# Editing a nanobody against a bacterial glyoxalase-like protein

How does a binder grip a surface made mostly of loops? This site on a bacterial glyoxalase-like domain-containing protein mixes prolines and other nonpolar groups with polar side chains and exposed backbone. A nanobody must cover the greasy parts without stranding polar groups away from water.

Target sequence: MRFELDHLFVCTAPGAPEAEKLVEFGLHEGPPNRHPGQGTANRRFAFANAMIELLWVSDAHEAQSERARRTLLWERWSGREAEASPFGICLRPADSSSTEPPFPAWQYRPTYLPDPLLMYIGDAGIEEPMWVYLDFMRRSQS

Starting nanobody: DVQLQASGGGSVQAGGSLRLSCVASQNILSFLWMGWYRQVPGSQRERVALIYGGSLNYAGSVEGRFTISRDNAKNSIYLQMNNLKPEDSAVYYCRAMLDKDYWGQGTQVTVSS

In silico complex, binder last:
Amino acid sequence: MRFELDHLFVCTAPGAPEAEKLVEFGLHEGPPNRHPGQGTANRRFAFANAMIELLWVSDAHEAQSERARRTLLWERWSGREAEASPFGICLRPADSSSTEPPFPAWQYRPTYLPDPLLMYIGDAGIEEPMWVYLDFMRRSQS
Amino acid sequence: DVQLQASGGGSVQAGGSLRLSCVASQNILSFLWMGWYRQVPGSQRERVALIYGGSLNYAGSVEGRFTISRDNAKNSIYLQMNNLKPEDSAVYYCRAMLDKDYWGQGTQVTVSS
């Protein structure tokens, strides 16, 4: 079974002021997203078959909610300039045969995802990048 | 405020085809995902097809027969329904996620044997 990068995320200050530097560098900014119930929002930069997500906590109450708390996104974002790695690595299947994440994981069902979709979140602590496997994602055919 | 307008329903004989359209009041690339659901009287709405980013997801009962697509310039998603069966008869709804769930009004699909 093969995996490939779907996207990376980097925790940033609210509103991702760093995005202006990426535009200056020549990257193409796509539409932003919000993650209702998770308390995060992003600005995104797409490449041919991957994406960079600049991610911040937009709603601290939601990010600390029972459903979202185990993701450690609140802690990761809050500690991004100190003890936490600000990075996340989000993988997808390279083909349709993949059924399991390539690392030990727990199943996360954020309120913004429709059933039966879910994410697999790695067990690593916040000092390491957050590992995510998105078994429902495929390479974009734009 | 987001508005979704579904259309394209109608009556068709089994084996026939229909194409549903859903027009959004804003740029559809801003939605986290969009899709089609359907409801038969007395049942819950069920997923038919979703677009999440560039990825497509189908219910098993429609896979191979239905195709979801989008046209960003028209702020629209479509559902091409081929080889229709009587069990596909339902009210079809467009759904989108932005800051919360948004639902369009339904369009009726009736497939006669």

All structures and binding effects here are computed estimates, and none has been tested by experiment. Residues are numbered sequentially along each chain, not by an antibody scheme. Each variant edits the reference, the best nanobody so far, and is compared with it.

## 1. S30E

Q: What does S30E do in CDR1?

A: It comes out far behind in the prediction. Serine only grazes target P31, P32 and N33, yet glutamate leaves no reliable binding pose. Such faint contacts do not explain the loss.

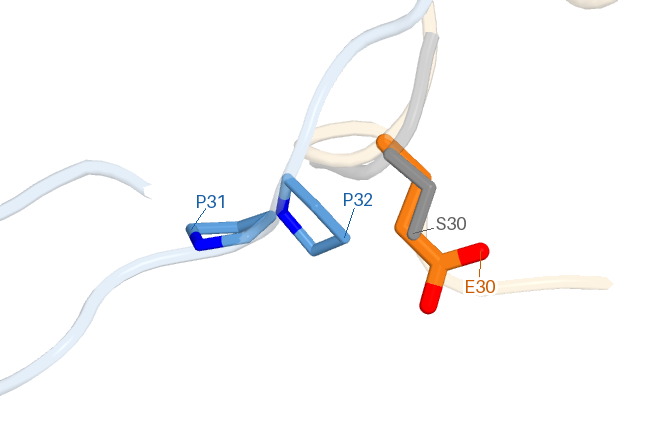
S30E beside target P31 and P32, with the old side chain gray, the new one orange and target residues blue. Throughout, dashed lines are the polar contacts of just the one model drawn; the text counts only contacts that most of the models share.

## 2. L32T/Y52S

Q: How does L32T/Y52S, spanning CDR1 and CDR2, fare?

A: It is predicted to destabilize the complex greatly, leaving the pose uncertain. Binder L32 rests against target N33, H35 and Y112, and binder Y52 against target L113, F136 and M137. Smaller polar replacements probably sacrifice that packing.

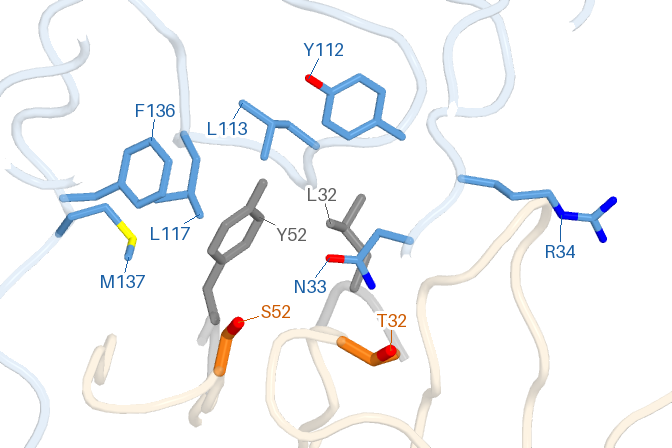
L32T/Y52S overlaid on the reference pose, near target N33, Y112, L113, F136 and M137.

## 3. L32I/S55R

Q: What follows from L32I/S55R in the same loops?

A: The variant falls far behind in the prediction and cannot be placed confidently. Binder S55 contacts target M137 and hydrogen-bonds to the R138 backbone. Arginine may repel R138, or isoleucine's branching may spoil leucine's fit.

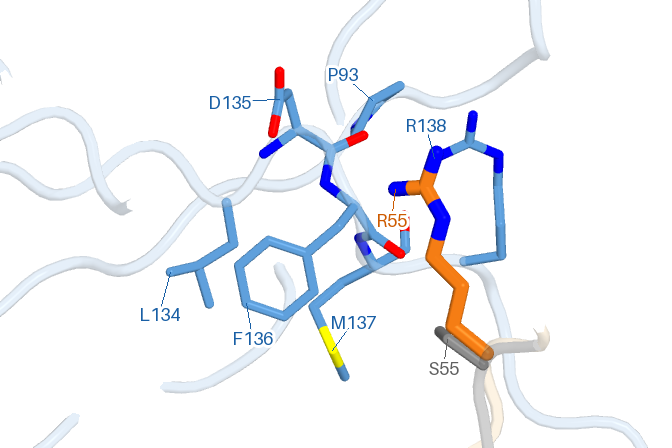
S55R overlaid on the reference pose, near target F136, M137 and R138.

## 4. W33I/S55E

Q: And W33I/S55E?

A: Strong destabilization is predicted, with no dependable pose. In CDR1, W33 hydrogen-bonds to the target's Y112 backbone and lies against P114. Isoleucine has neither the ring nor its NH donor, though glutamate could also contribute.

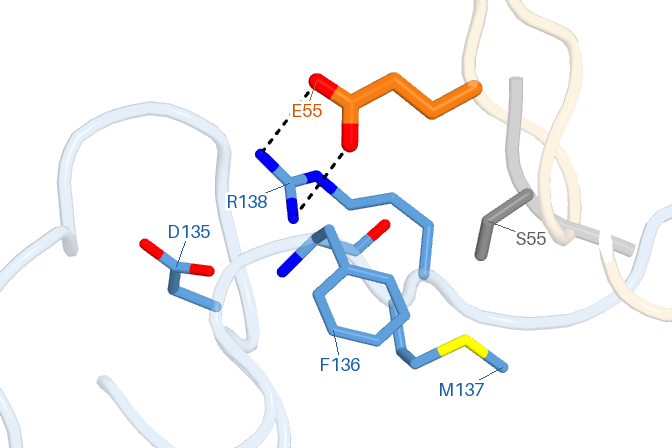
S55E beside target F136, M137 and R138.

## 5. W33P/L98S

Q: What happens with W33P/L98S?

A: This pair lands far behind in the prediction, its placement unresolved. L98 in CDR3 merely brushes target R34 and P36, so suspicion falls on proline, which removes tryptophan's hydrogen bond donor and constrains the backbone.

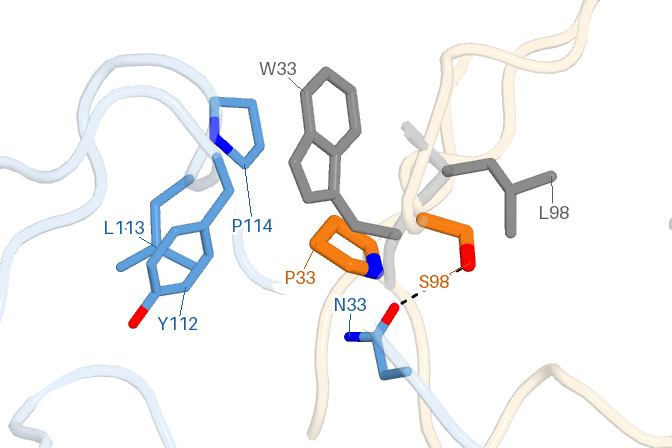
W33P/L98S with target N33, Y112, L113 and P114.

## 6. W33I/R95Y

Q: How does W33I/R95Y compare?

A: It is predicted to destabilize the complex severely, and no convincing pose emerges. R95 in CDR3 scarcely reaches target P114; a ring there apparently cannot replace the one removed from binder position 33.

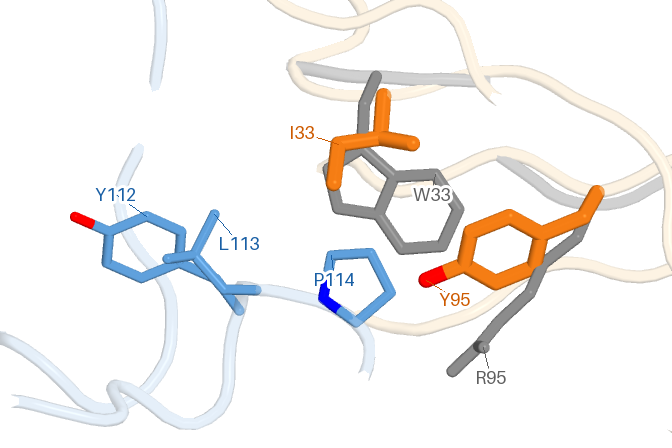
W33I/R95Y overlaid on the reference pose, near target Y112, L113 and P114.

## 7. S55R/D99H

Q: What about S55R/D99H?

A: It trails far behind in the prediction, without a reliable pose. D99 in CDR3 only skims target R34 and P36. Both edits make the binder more positive near target arginines, R138 and R34, which may be unfavorable.

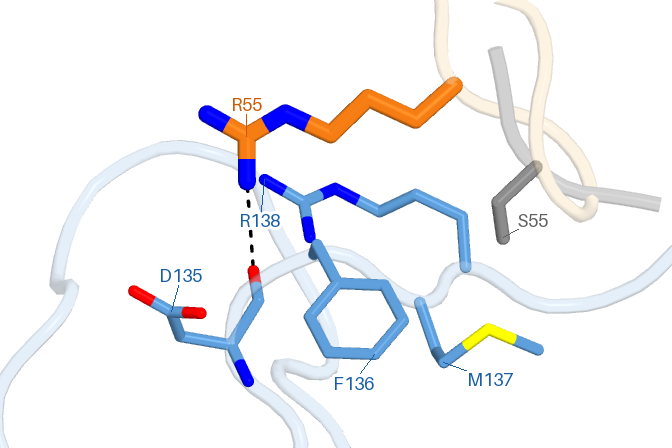
S55R beside target D135, F136, M137 and R138.

## 8. G54E/L98K

Q: Where does G54E/L98K land?

A: It comes out ahead in the prediction and becomes the reference. In CDR2, glutamate packs against target S140, which glycine hardly reaches. Lysine, like leucine, only grazes target R34 and P36. The added packing is a plausible cause, but neither edit is tested alone.

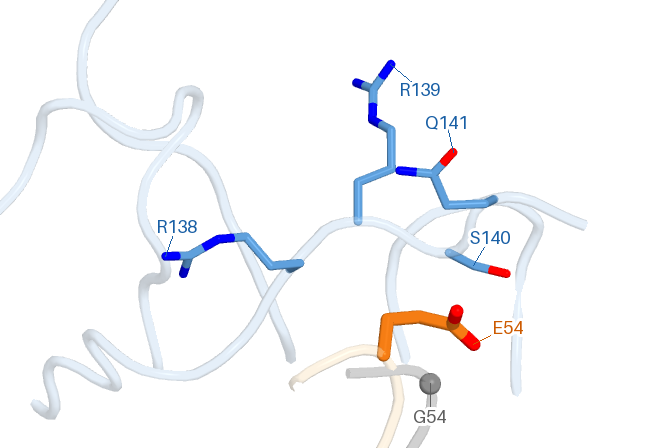
G54E beside target R138, R139, S140 and Q141.

## 9. K100T

Q: What does K100T do in CDR3?

A: It is predicted to destabilize the complex. A positive charge disappears, but both side chains make only glancing contact with target P36, so the contacts offer no explanation.

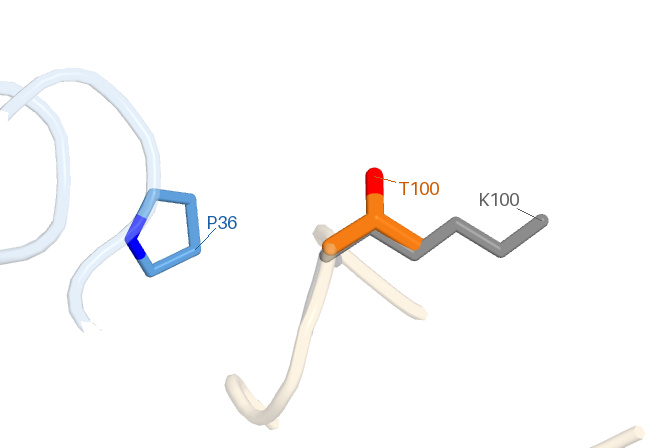
K100T beside target P36.

## 10. D99Y

Q: How does the neighboring edit D99Y fare?

A: The prediction puts it behind. Tyrosine packs against target R34, which aspartate only brushes. Losing a negative charge near that arginine may cost more than the ring gains.

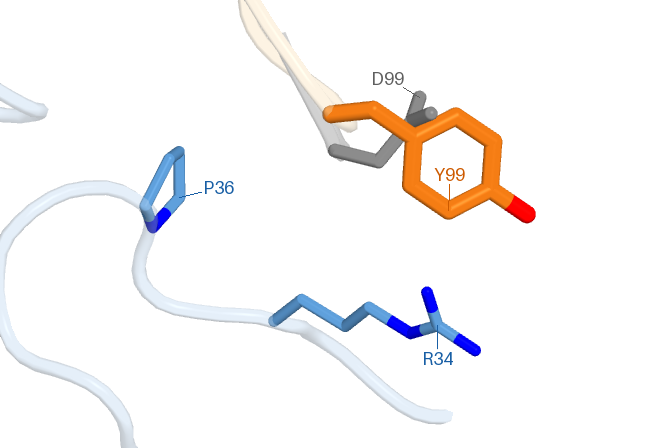
D99Y beside target R34 and P36.

## 11. Y52F/K98Y

Q: What comes of Y52F/K98Y?

A: The pair is predicted to destabilize the complex. Phenylalanine keeps the packing with target L113, F136 and M137, while Y98 replaces lysine's faint contact with a hydrogen bond to target R34. The missing hydroxyl or charge might matter, but the contacts leave this unexplained.

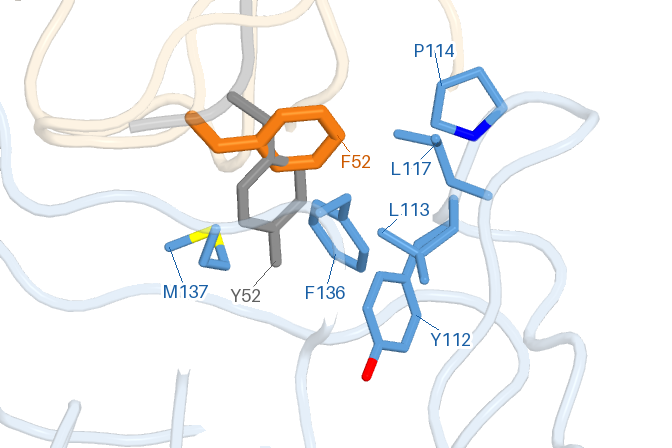
Y52F among target L113, L117, F136 and M137.

## 12. L29M/S55R

Q: And L29M/S55R?

A: It comes out far behind in the prediction, with no trustworthy pose. In this reference, L29 of CDR1 skims target P31 and R44, while binder S55 contacts target M137 and hydrogen-bonds to the F136 backbone. Three setbacks sharing S55R implicate arginine without isolating it.

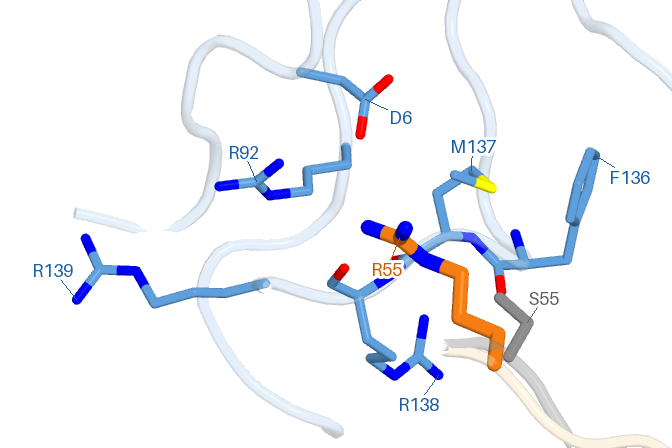
S55R overlaid on the reference pose, near target F136, M137, R138 and R139.

## 13. Y52R

Q: What is the effect of Y52R?

A: Predicted destabilization is large, and the pose becomes uncertain. Tyrosine covers target L113, F136 and M137, a nonpolar patch that probably accommodates a charge poorly.

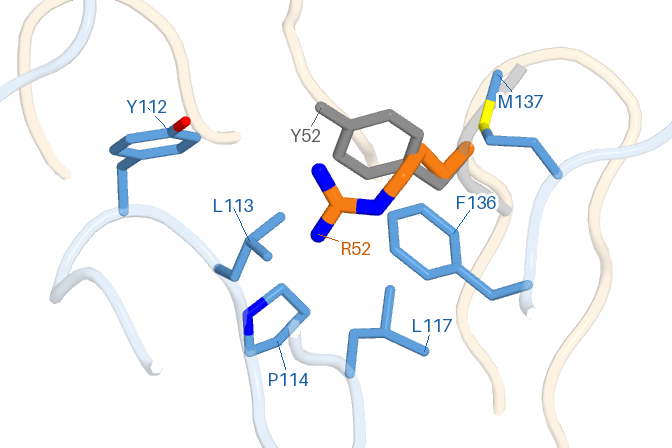
Y52R overlaid on the reference pose, near target L113, F136 and M137.

## 14. L50F/S55D

Q: How does L50F/S55D perform in CDR2?

A: It finishes far behind in the prediction. Phenylalanine keeps leucine's contact with target P114 and adds L117. Aspartate touches target M137 and R138 but loses serine's backbone hydrogen bond. Crowding by the ring or partial burial of the charge could be responsible.

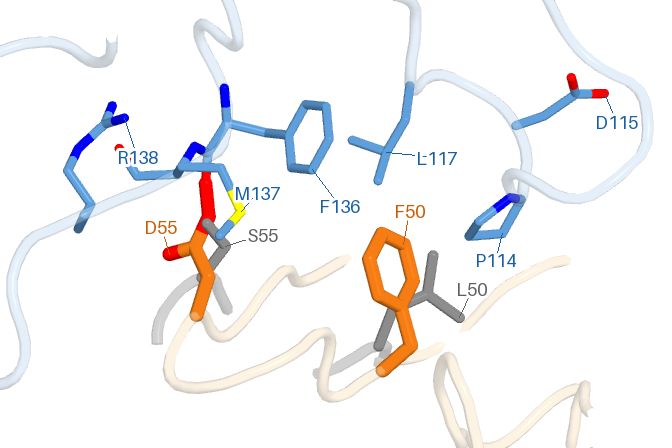
L50F/S55D with target P114, L117, M137 and R138.

## 15. S55Q

Q: What happens with S55Q?

A: It is predicted to stabilize the complex and joins G54E/L98K in the reference. Glutamine gives up the bond to target F136 but packs against R138 as well as M137, and binder E54 gains a hydrogen bond to target S140. Extra reach without charge may suit this spot.

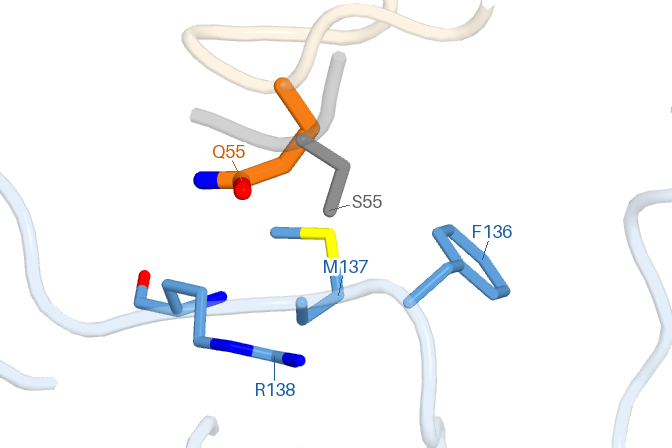
S55Q beside target F136, M137 and R138.

## 16. L32F

Q: Where does L32F land?

A: It drops far behind in the prediction. Leucine sits against target N33 and Y112, whereas phenylalanine holds no consistent contact and the pose shifts, suggesting the ring does not fit. Binder W33 loses its bond to target Y112, and binder Y52 leaves target L113 and L117. New contacts, from binder W33 to target L117 and F136 and from binder Y37 to the target's D115 backbone, apparently cannot compensate.

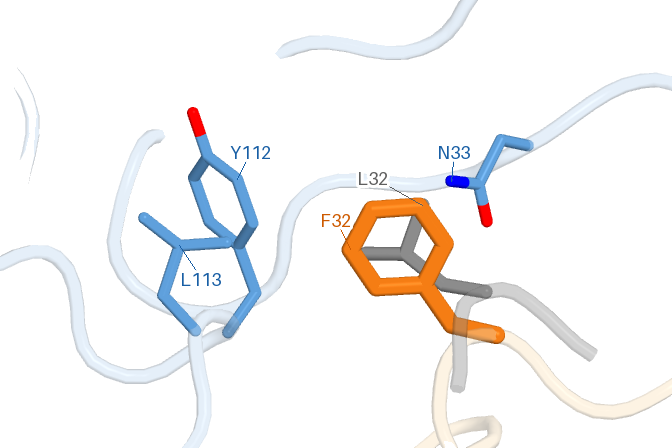
L32F beside target N33, Y112 and L113.

## 17. N57L

Q: What does N57L do in CDR2?

A: It is predicted to destabilize the complex. Packing moves from target P116 to L117, and binder E54 loses its hydrogen bond to target S140, perhaps because the loop adjusts.

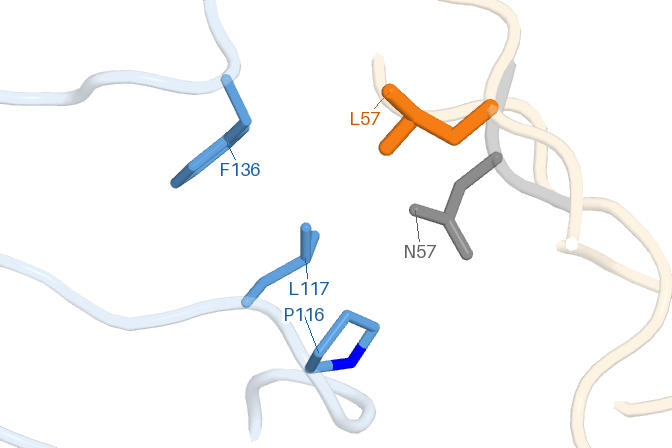
N57L beside target P116, L117 and F136.

## 18. E54D/Q55S

Q: How does E54D/Q55S compare?

A: These shorter side chains come out behind in the prediction. Aspartate retains both packing and hydrogen bonding with target S140, while serine trades packing against target R138 for a bond to its backbone. Elsewhere, binder Y52 and M97 lose target L117 and P36, respectively, which may explain the decline.

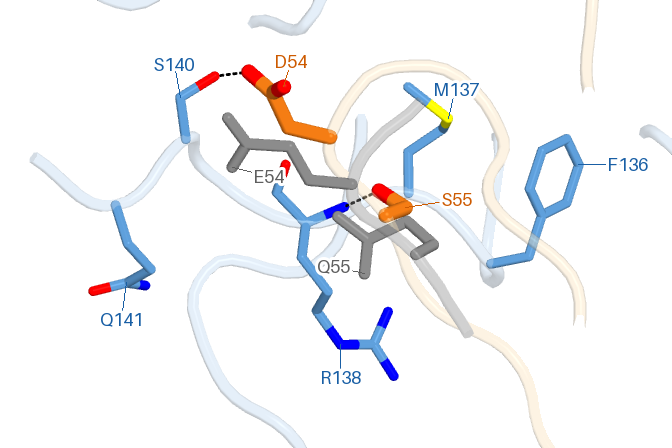
E54D/Q55S with target M137, R138 and S140.

## What this target wants

The best design carries G54E/S55Q/L98K and comes out far ahead of the start in the prediction, with a confidently modeled interface.

Final nanobody: DVQLQASGGGSVQAGGSLRLSCVASQNILSFLWMGWYRQVPGSQRERVALIYGEQLNYAGSVEGRFTISRDNAKNSIYLQMNNLKPEDSAVYYCRAMKDKDYWGQGTQVTVSS

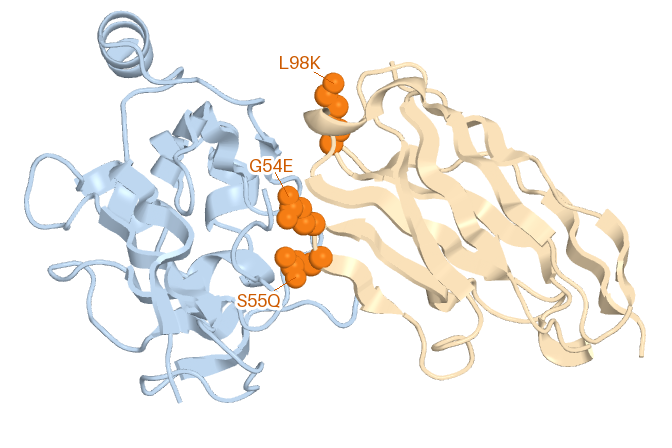
The final complex, with the target pale blue, the binder pale orange and side chains changed from the start as orange spheres.

The predictions favor keeping a close-fitting core: leucine at binder position 32 against target N33 and Y112, tryptophan at 33 bonding to the target's Y112 backbone, and tyrosine at 52 over target L113, L117, F136 and M137. Binder R47, L50, N57 and M97 surround it, each touching a target proline.

At the edge, they favor longer polar side chains: glutamate at binder position 54 reaching target S140, introduced together with lysine at 98, and neutral glutamine at 55 against target M137 and R138.

They disfavor a bulky ring at binder position 32, arginine at 52, leucine at 57 and the tested removals of CDR3 charges. Replacing W33 or placing either charge at 55 also looks unfavorable, though only paired edits support this. Extra contacts alone do not ensure better predicted binding.